An aspartate stands between two alanines on the last helix of our target, the UPF0310 protein C4N9_14525 from Pseudomonadota, whose sequence here may cover just one domain. The binder is a 118-residue nanobody with three binding loops, CDR1 to CDR3. Structures and binding outcomes alike are computed, not measured.

Target: MSVRNWIAVASADHVAKGRQGGFMQVNHGKEAPLRRLRPGDVVAYYSPRQQMRGGEPRQAFTALGVVADGPIYRGEMGNGDTAHRRDVTWQATQDAPIRPLLAHLSFGGPHWGAPFRYGLFEITAEDMAVIADAMRPA

Starting nanobody: QVQLVESGGGLVQPGGSLRLSCAASGFTVSGSTMNWYRQVPGQGLEWVTSIYLPDLKTYADSVKGRFTVSRDNPKSTVSLQMNSLKPEDTGVYYCMAIVRRRGVTKHWGQGTQVTVSS

Co-folded model of the target and the binder:
Amino acid sequence: MSVRNWIAVASADHVAKGRQGGFMQVNHGKEAPLRRLRPGDVVAYYSPRQQMRGGEPRQAFTALGVVADGPIYRGEMGNGDTAHRRDVTWQATQDAPIRPLLAHLSFGGPHWGAPFRYGLFEITAEDMAVIADAMRPA
Amino acid sequence: QVQLVESGGGLVQPGGSLRLSCAASGFTVSGSTMNWYRQVPGQGLEWVTSIYLPDLKTYADSVKGRFTVSRDNPKSTVSLQMNSLKPEDTGVYYCMAIVRRRGVTKHWGQGTQVTVSS
Repeated sequence: MSVRNWIAVASADHVAKGRQGGFMQVNHGKEAPLRRLRPGDVVAYYSPRQQMRGGEPRQAFTALGVVADGPIYRGEMGNGDTAHRRDVTWQATQDAPIRPLLAHLSFGGPHWGAPFRYGLFEITAEDMAVIADAMRPA
Repeated sequence: QVQLVESGGGLVQPGGSLRLSCAASGFTVSGSTMNWYRQVPGQGLEWVTSIYLPDLKTYADSVKGRFTVSRDNPKSTVSLQMNSLKPEDTGVYYCMAIVRRRGVTKHWGQGTQVTVSS
């Protein structure tokens, strides 16, 4: 099976919870997007803002990892709600603003934000290499 | 100045193996994303593999399970072990580095020819 490269979208505070817990969620905890992922796939989180509502802009890649073995499962979001998750082996990284990278990304044209509205989309290996380089620890 | 020099290409029979090497200078290999591409006759450049962060490696579907990328940071080299070679693997193999200084720049080597033929 081929390894694929993905951008997932979530606010920075939600990404931080996933990093601490070793998991990912997308699209407010929906299952269907997670079924597109396979163990070994590479995921970079992009965070448009610090918090889901009313937060400051972030516009940065905030996590990078590899989808781990194991199934989709349900986890608690707090307040009794649940969301679907996949486990991820997150790498030690630093956040990387997206704007300086756009000129080097194949989707970096004037409408670069359009695919981000889907919450999870596939990118090329070359694009992931640009993102991962920008996120390397200081 | 950044330089990348590939070596190790050659003529090999189907099913054979080759080990390509990319000698890097002018930047820190351990802190960079290193890549292999190939140009197959009559086609554009095809991404083959990347190695970034300490040991995160990714491969194109066409080579997965047959090719292994590695790096030797003290020697400033990146290697591509190619096993179970097929005629479809014939092409010019390029090493490419993504280097961060005052921005992101991509640097390419001169390429090394791999020919898989009876």

Numbering runs sequentially along each chain, without an antibody scheme. Each round makes replacements in the running best, beginning with the starting nanobody, which the modelling cannot place reliably on the target.

Round 1. Is the T58L variant predicted to bind the target more strongly?

Prediction: No, it appears to bind more weakly. Leucine makes this CDR2 position larger and greasier, but neither version docks convincingly, so contacts cannot explain the decline. The starting design stays.

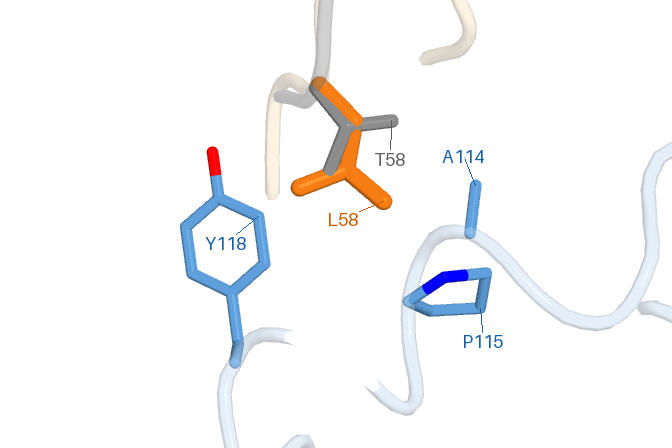
T58L near target A114, P115 and Y118, with the old binder laid onto the new pose (old side chain gray, new orange, target blue). Only one of the repeated predictions is pictured each time, with dashes for its possible hydrogen bonds; the text goes by what most predictions agree on, which may be fewer bonds.

Round 2. Is the pair T33S and L56I beneficial, detrimental or neutral?

Prediction: Highly beneficial. A credible complex emerges. In CDR1, S33 lies against target A129 and hydrogen-bonds to its backbone, while I56 in CDR2 rests on target V66 and Q91. A small polar residue plausibly suits the close approach to the helix, and a branched hydrocarbon the valine. Neither can be credited alone, and both enter the running best.

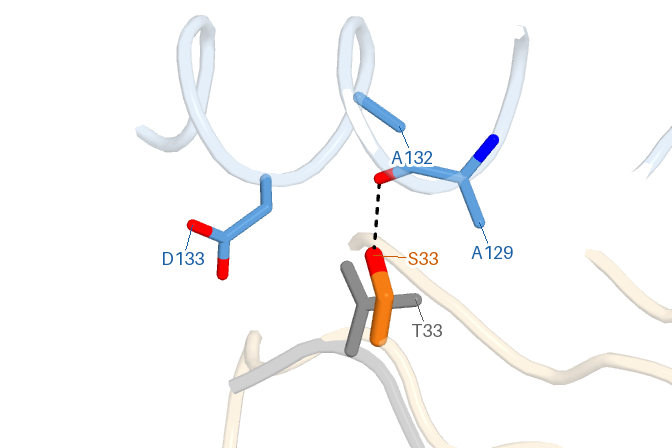
T33S with target A129, A132 and D133.

Round 3. If we introduce V104P, should we expect the binder to improve?

Prediction: No, expect a steep decline. The binder's V104, in CDR3, leans on the target's H104. With proline, which restricts the backbone and may distort the loop, no reliable pose remains. Valine stays.

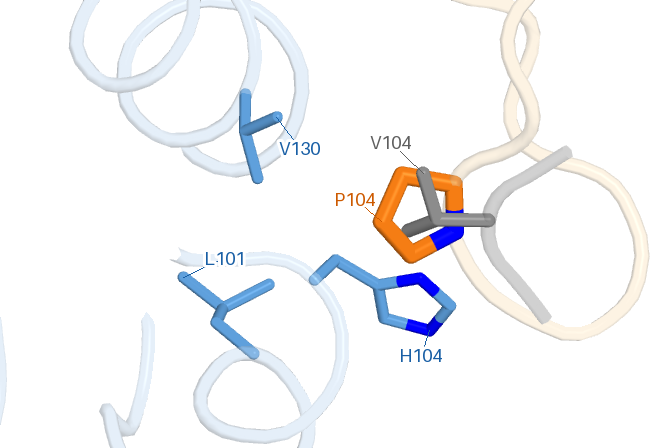
V104P with target L101, H104 and V130.

Round 4. Do S32Y and T58L together strengthen predicted binding?

Prediction: No, it appears much weaker. In the running best, S32 of CDR1 hydrogen-bonds to target R136, and T58 sits against target V3. With both enlarged, the placement becomes uncertain. Crowding is possible at either site, and the pair is dropped.

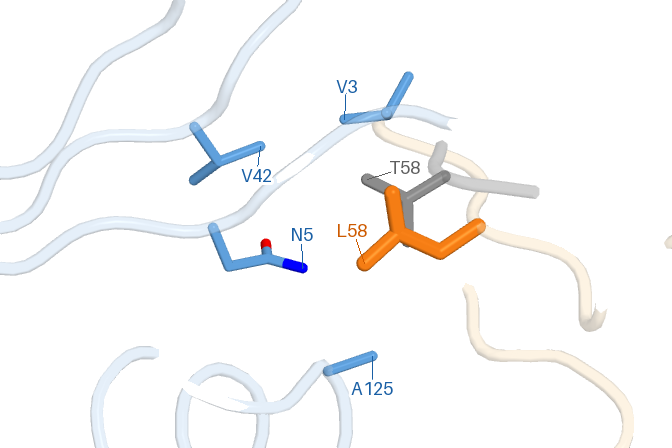
T58L with target V3, N5, V42 and A125.

Round 5. Which label fits R100L: beneficial, detrimental or neutral?

Prediction: Severely detrimental. R100 in CDR3 lies along target A134 and hydrogen-bonds to its backbone. The leucine variant has no dependable pose, perhaps because this shorter, nonpolar side chain lacks the reach to hold the helix end. Arginine stays.

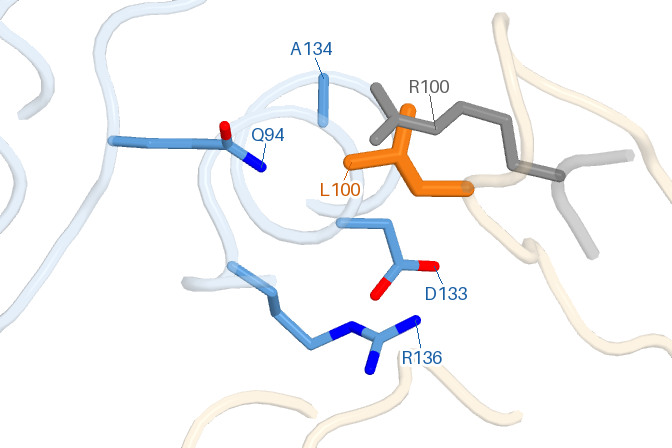
R100L with target Q94, D133, A134 and R136.

Round 6. Should we expect improvement from S32E with V104T?

Prediction: No, expect a large decline. Glutamate might seem a natural partner for target R136, which S32 bonds to, and threonine keeps the shape of the valine touching target H104. Yet the complex is no longer convincing. Either the added charge or the added hydroxyl could be responsible, and neither is kept.

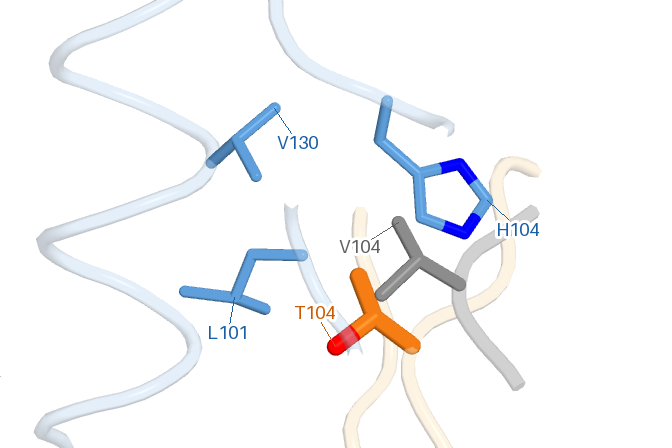
V104T with target L101, H104 and V130.

Round 7. Is the V104L variant predicted to bind more tightly?

Prediction: No, it appears far weaker. Leucine is hydrophobic like valine, but no trustworthy pose survives the swap. Taken with proline, this suggests that the spot beside target H104 needs valine's compact, branched shape. V104 remains.

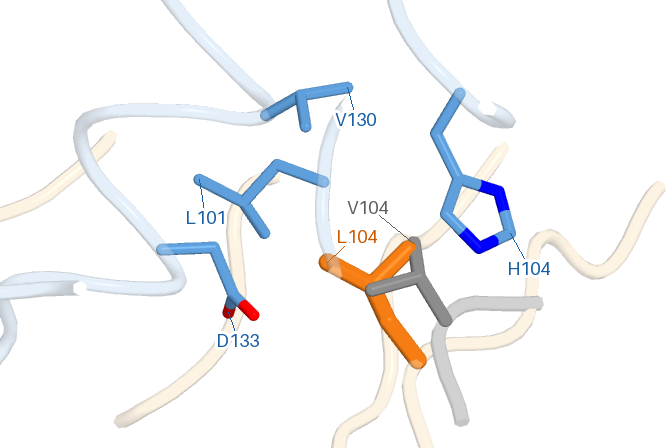
V104L with target L101, H104, V130 and D133.

Round 8. Would you call I56H beneficial, detrimental or neutral?

Prediction: Strongly detrimental. Isoleucine covers target V66 and Q91, whereas the histidine variant cannot be placed with confidence. A flat, polar ring probably fits this largely hydrophobic patch poorly. I56 is retained.

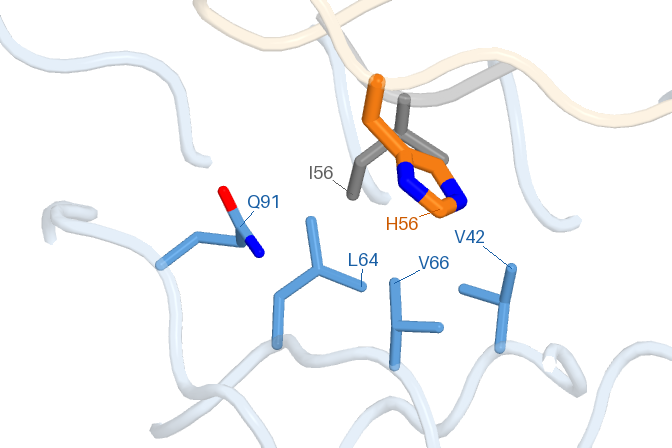
I56H with target V42, L64, V66 and Q91.

Round 9. If we introduce S33P, should the binder improve?

Prediction: No, expect a sharp decline. Serine bonds to the backbone of target A129. Proline has neither a hydroxyl nor a backbone NH to donate, which may be why the docking becomes unreliable. Serine stays.

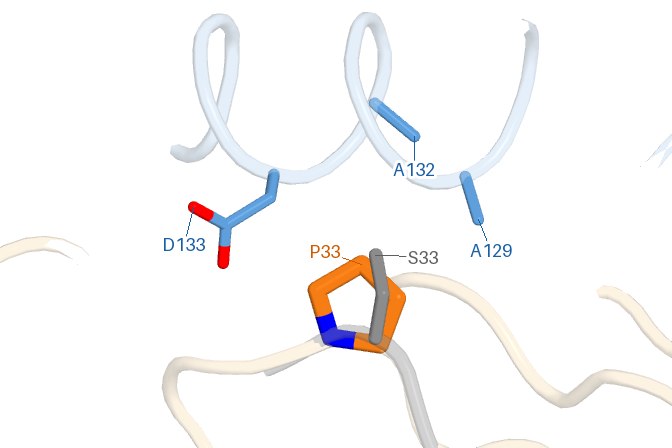
S33P near target A129, A132 and D133, with the variant laid onto the earlier design's pose.

Round 10. Is the P54G variant predicted to bind more strongly?

Prediction: Yes, much more strongly. Both residues only graze target Q91, and the changes lie elsewhere. Binder Y52 gains a hydrogen bond to the backbone of target A125, L53 reaches target M135, and the bond to target R136 passes from S32 to the backbone of S30. Glycine probably frees CDR2 to seat its neighbors better. G54 joins the running best.

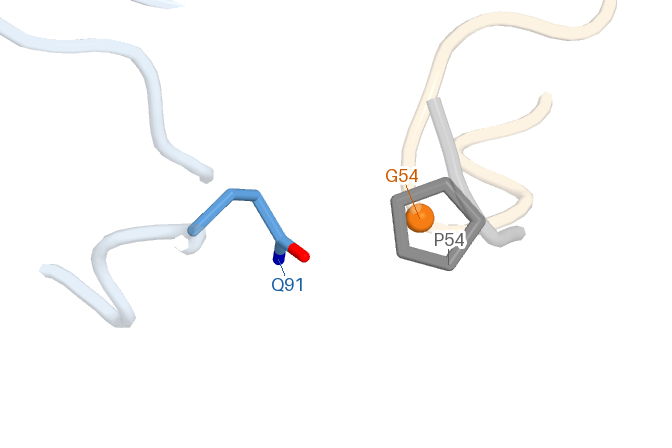
P54G with target Q91.

Round 11. Is G31D beneficial, detrimental or neutral?

Prediction: Detrimental. In CDR1, G31 merely brushes target R136. D31 hydrogen-bonds to it, but through its own backbone, so the new charge forms no salt bridge. Meanwhile binder M96 loses contact with target E126, which may outweigh the gain. Glycine stays.

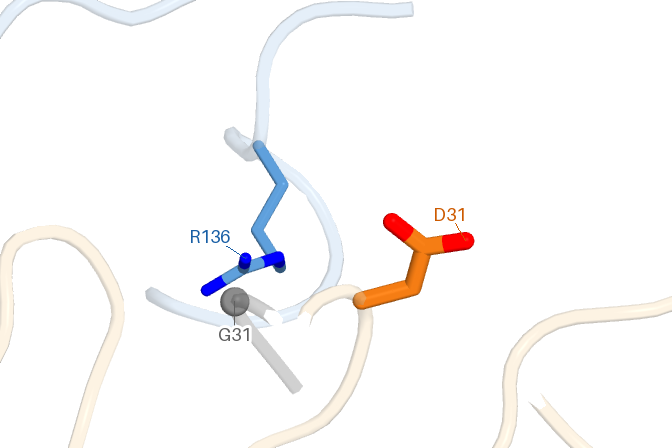
G31D with target R136.

Round 12. Should we expect R100Y to improve the binder?

Prediction: Yes, improvement is expected. Arginine's hydrogen bond to target A134 goes, but tyrosine spreads across target L101, D133 and A134, and its backbone bonds to D133. The backbone of binder S33 also bonds to D133, and V104 reaches target V130. S30 loses its bond to target R136, and K106 its packing against target E126. The broad ring seems to cover this surface as leucine could not, and Y100 is carried forward.

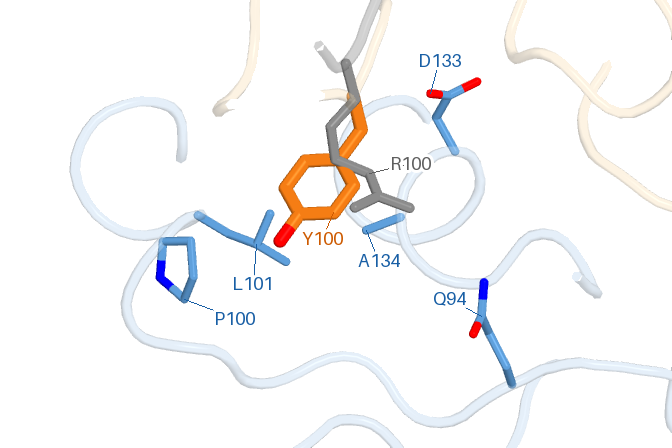
R100Y with target Q94, P100, L101, D133 and A134.

Round 13. Is the variant with S32Y and L53S predicted to bind more strongly?

Prediction: No, it appears far weaker. Where S32 just skims target D133 and R136, tyrosine presses against both and bonds to R136. But L53 fills a patch formed by target L64, Q91, T93, A132, M135 and R136, and serine offers only a hydrogen bond to the A132 backbone.

Binder Y52 gains contacts with target N5 and V42, and S33 shifts its bonding at D133, while Y37 and D61 lose their bonds to target E126 and S2. Losing the leucine is a likely cost, though S32Y also features in an earlier decline and neither replacement is isolated. Both are dropped.

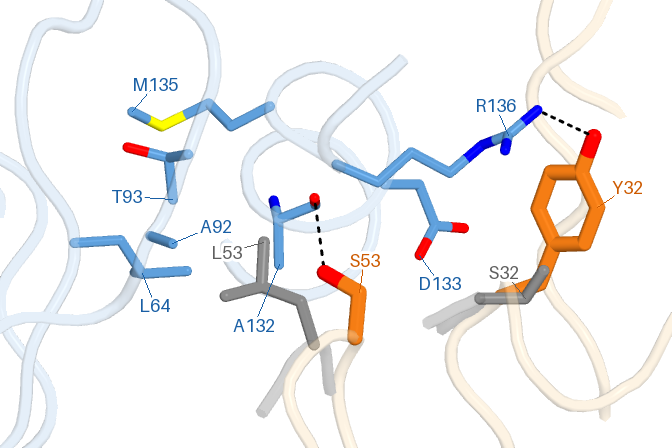
L53S and S32Y with target L64, A92, T93, A132, D133, M135 and R136.

Round 14. Which label suits Y52I with Y100N: beneficial, detrimental or neutral?

Prediction: Detrimental. In CDR2, I52 keeps tyrosine's contacts with target A129 and A132 but loses M128 and the bond to the A125 backbone. N100 scarcely reaches target L101, D133 and A134, which Y100 covers. Binder K106 regains its packing with target E126, while L53 leaves target M135. Reduced coverage at either position could explain the result. The running best is unchanged.

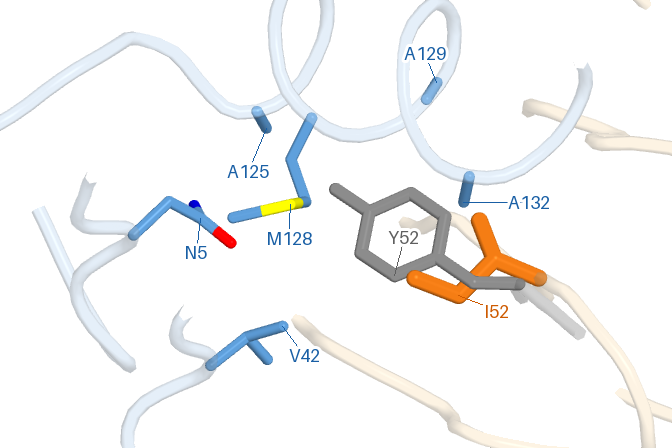
Y52I with target N5, V42, A125, M128, A129 and A132.

Round 15. If we introduce Y52I alone, should we expect improvement?

Prediction: No, expect no meaningful change. Isoleucine again holds target A129 and A132 while giving up M128 and the A125 bond, and binder S33 now nestles against target D133. The tyrosine hydroxyl therefore seems dispensable, which points to Y100N, alone or in combination, as the cost in round 14. Y52 stays.

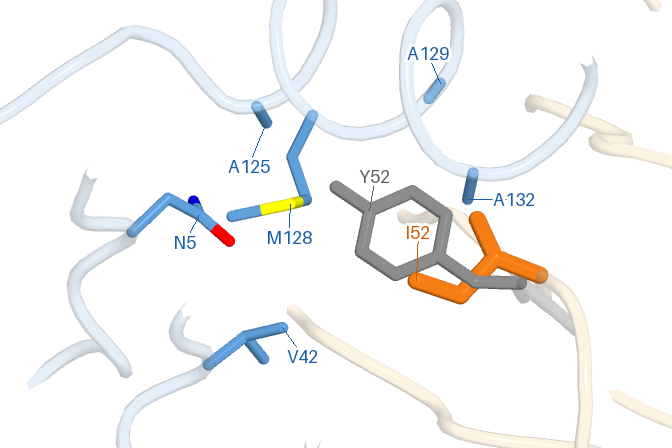
Y52I alone with target N5, V42, A125, M128, A129 and A132.

The best design overall comes from round 12 and carries T33S, P54G, L56I and R100Y. Its interface is modelled with confidence, and it is predicted to bind far better than the start.

Final nanobody: QVQLVESGGGLVQPGGSLRLSCAASGFTVSGSSMNWYRQVPGQGLEWVTSIYLGDIKTYADSVKGRFTVSRDNPKSTVSLQMNSLKPEDTGVYYCMAIVYRRGVTKHWGQGTQVTVSS

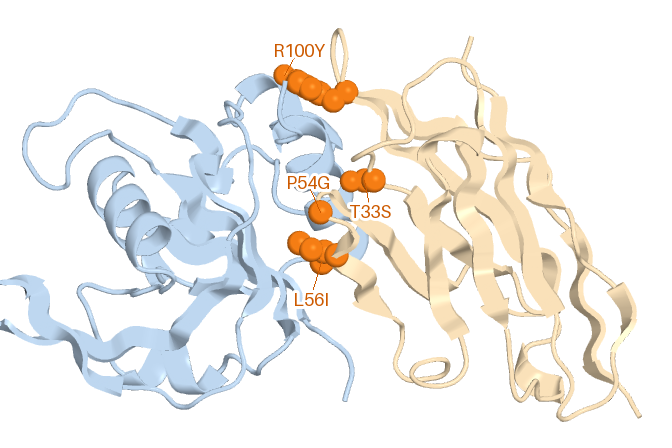
The final complex, with the target pale blue, the binder pale orange and side chains that differ from the start as orange spheres.

The predictions favor a binder that wraps the target's helix from A125 to M135. They favor serine at binder position 33, bonding to target A129 and D133, a broad aromatic at 100 over target L101, D133 and A134, and valine at 104 against target H104 and V130. In CDR2, they favor hydrophobic side chains at 53 and 56, facing target L64, M135, V42 and V66, with flexible glycine at 54. Position 52 accepts tyrosine or isoleucine.

Positions never varied supply further modelled contacts. Binder Y37, M96 and K106 surround target E126, the lysine forming a salt bridge. W47 meets target A125, I98 lies along the helix, and D61 and K64 bond to the target's N-terminus.

The predictions disfavor proline at 33, 54 or 104, leucine at 100 or 104, histidine at 56 and aspartate at 31. Less certainly, they discourage enlarging 32 or 58, or placing small polar residues at 53 or 100. On this target, an extra hydrogen bond seems a poor trade for well-fitted packing.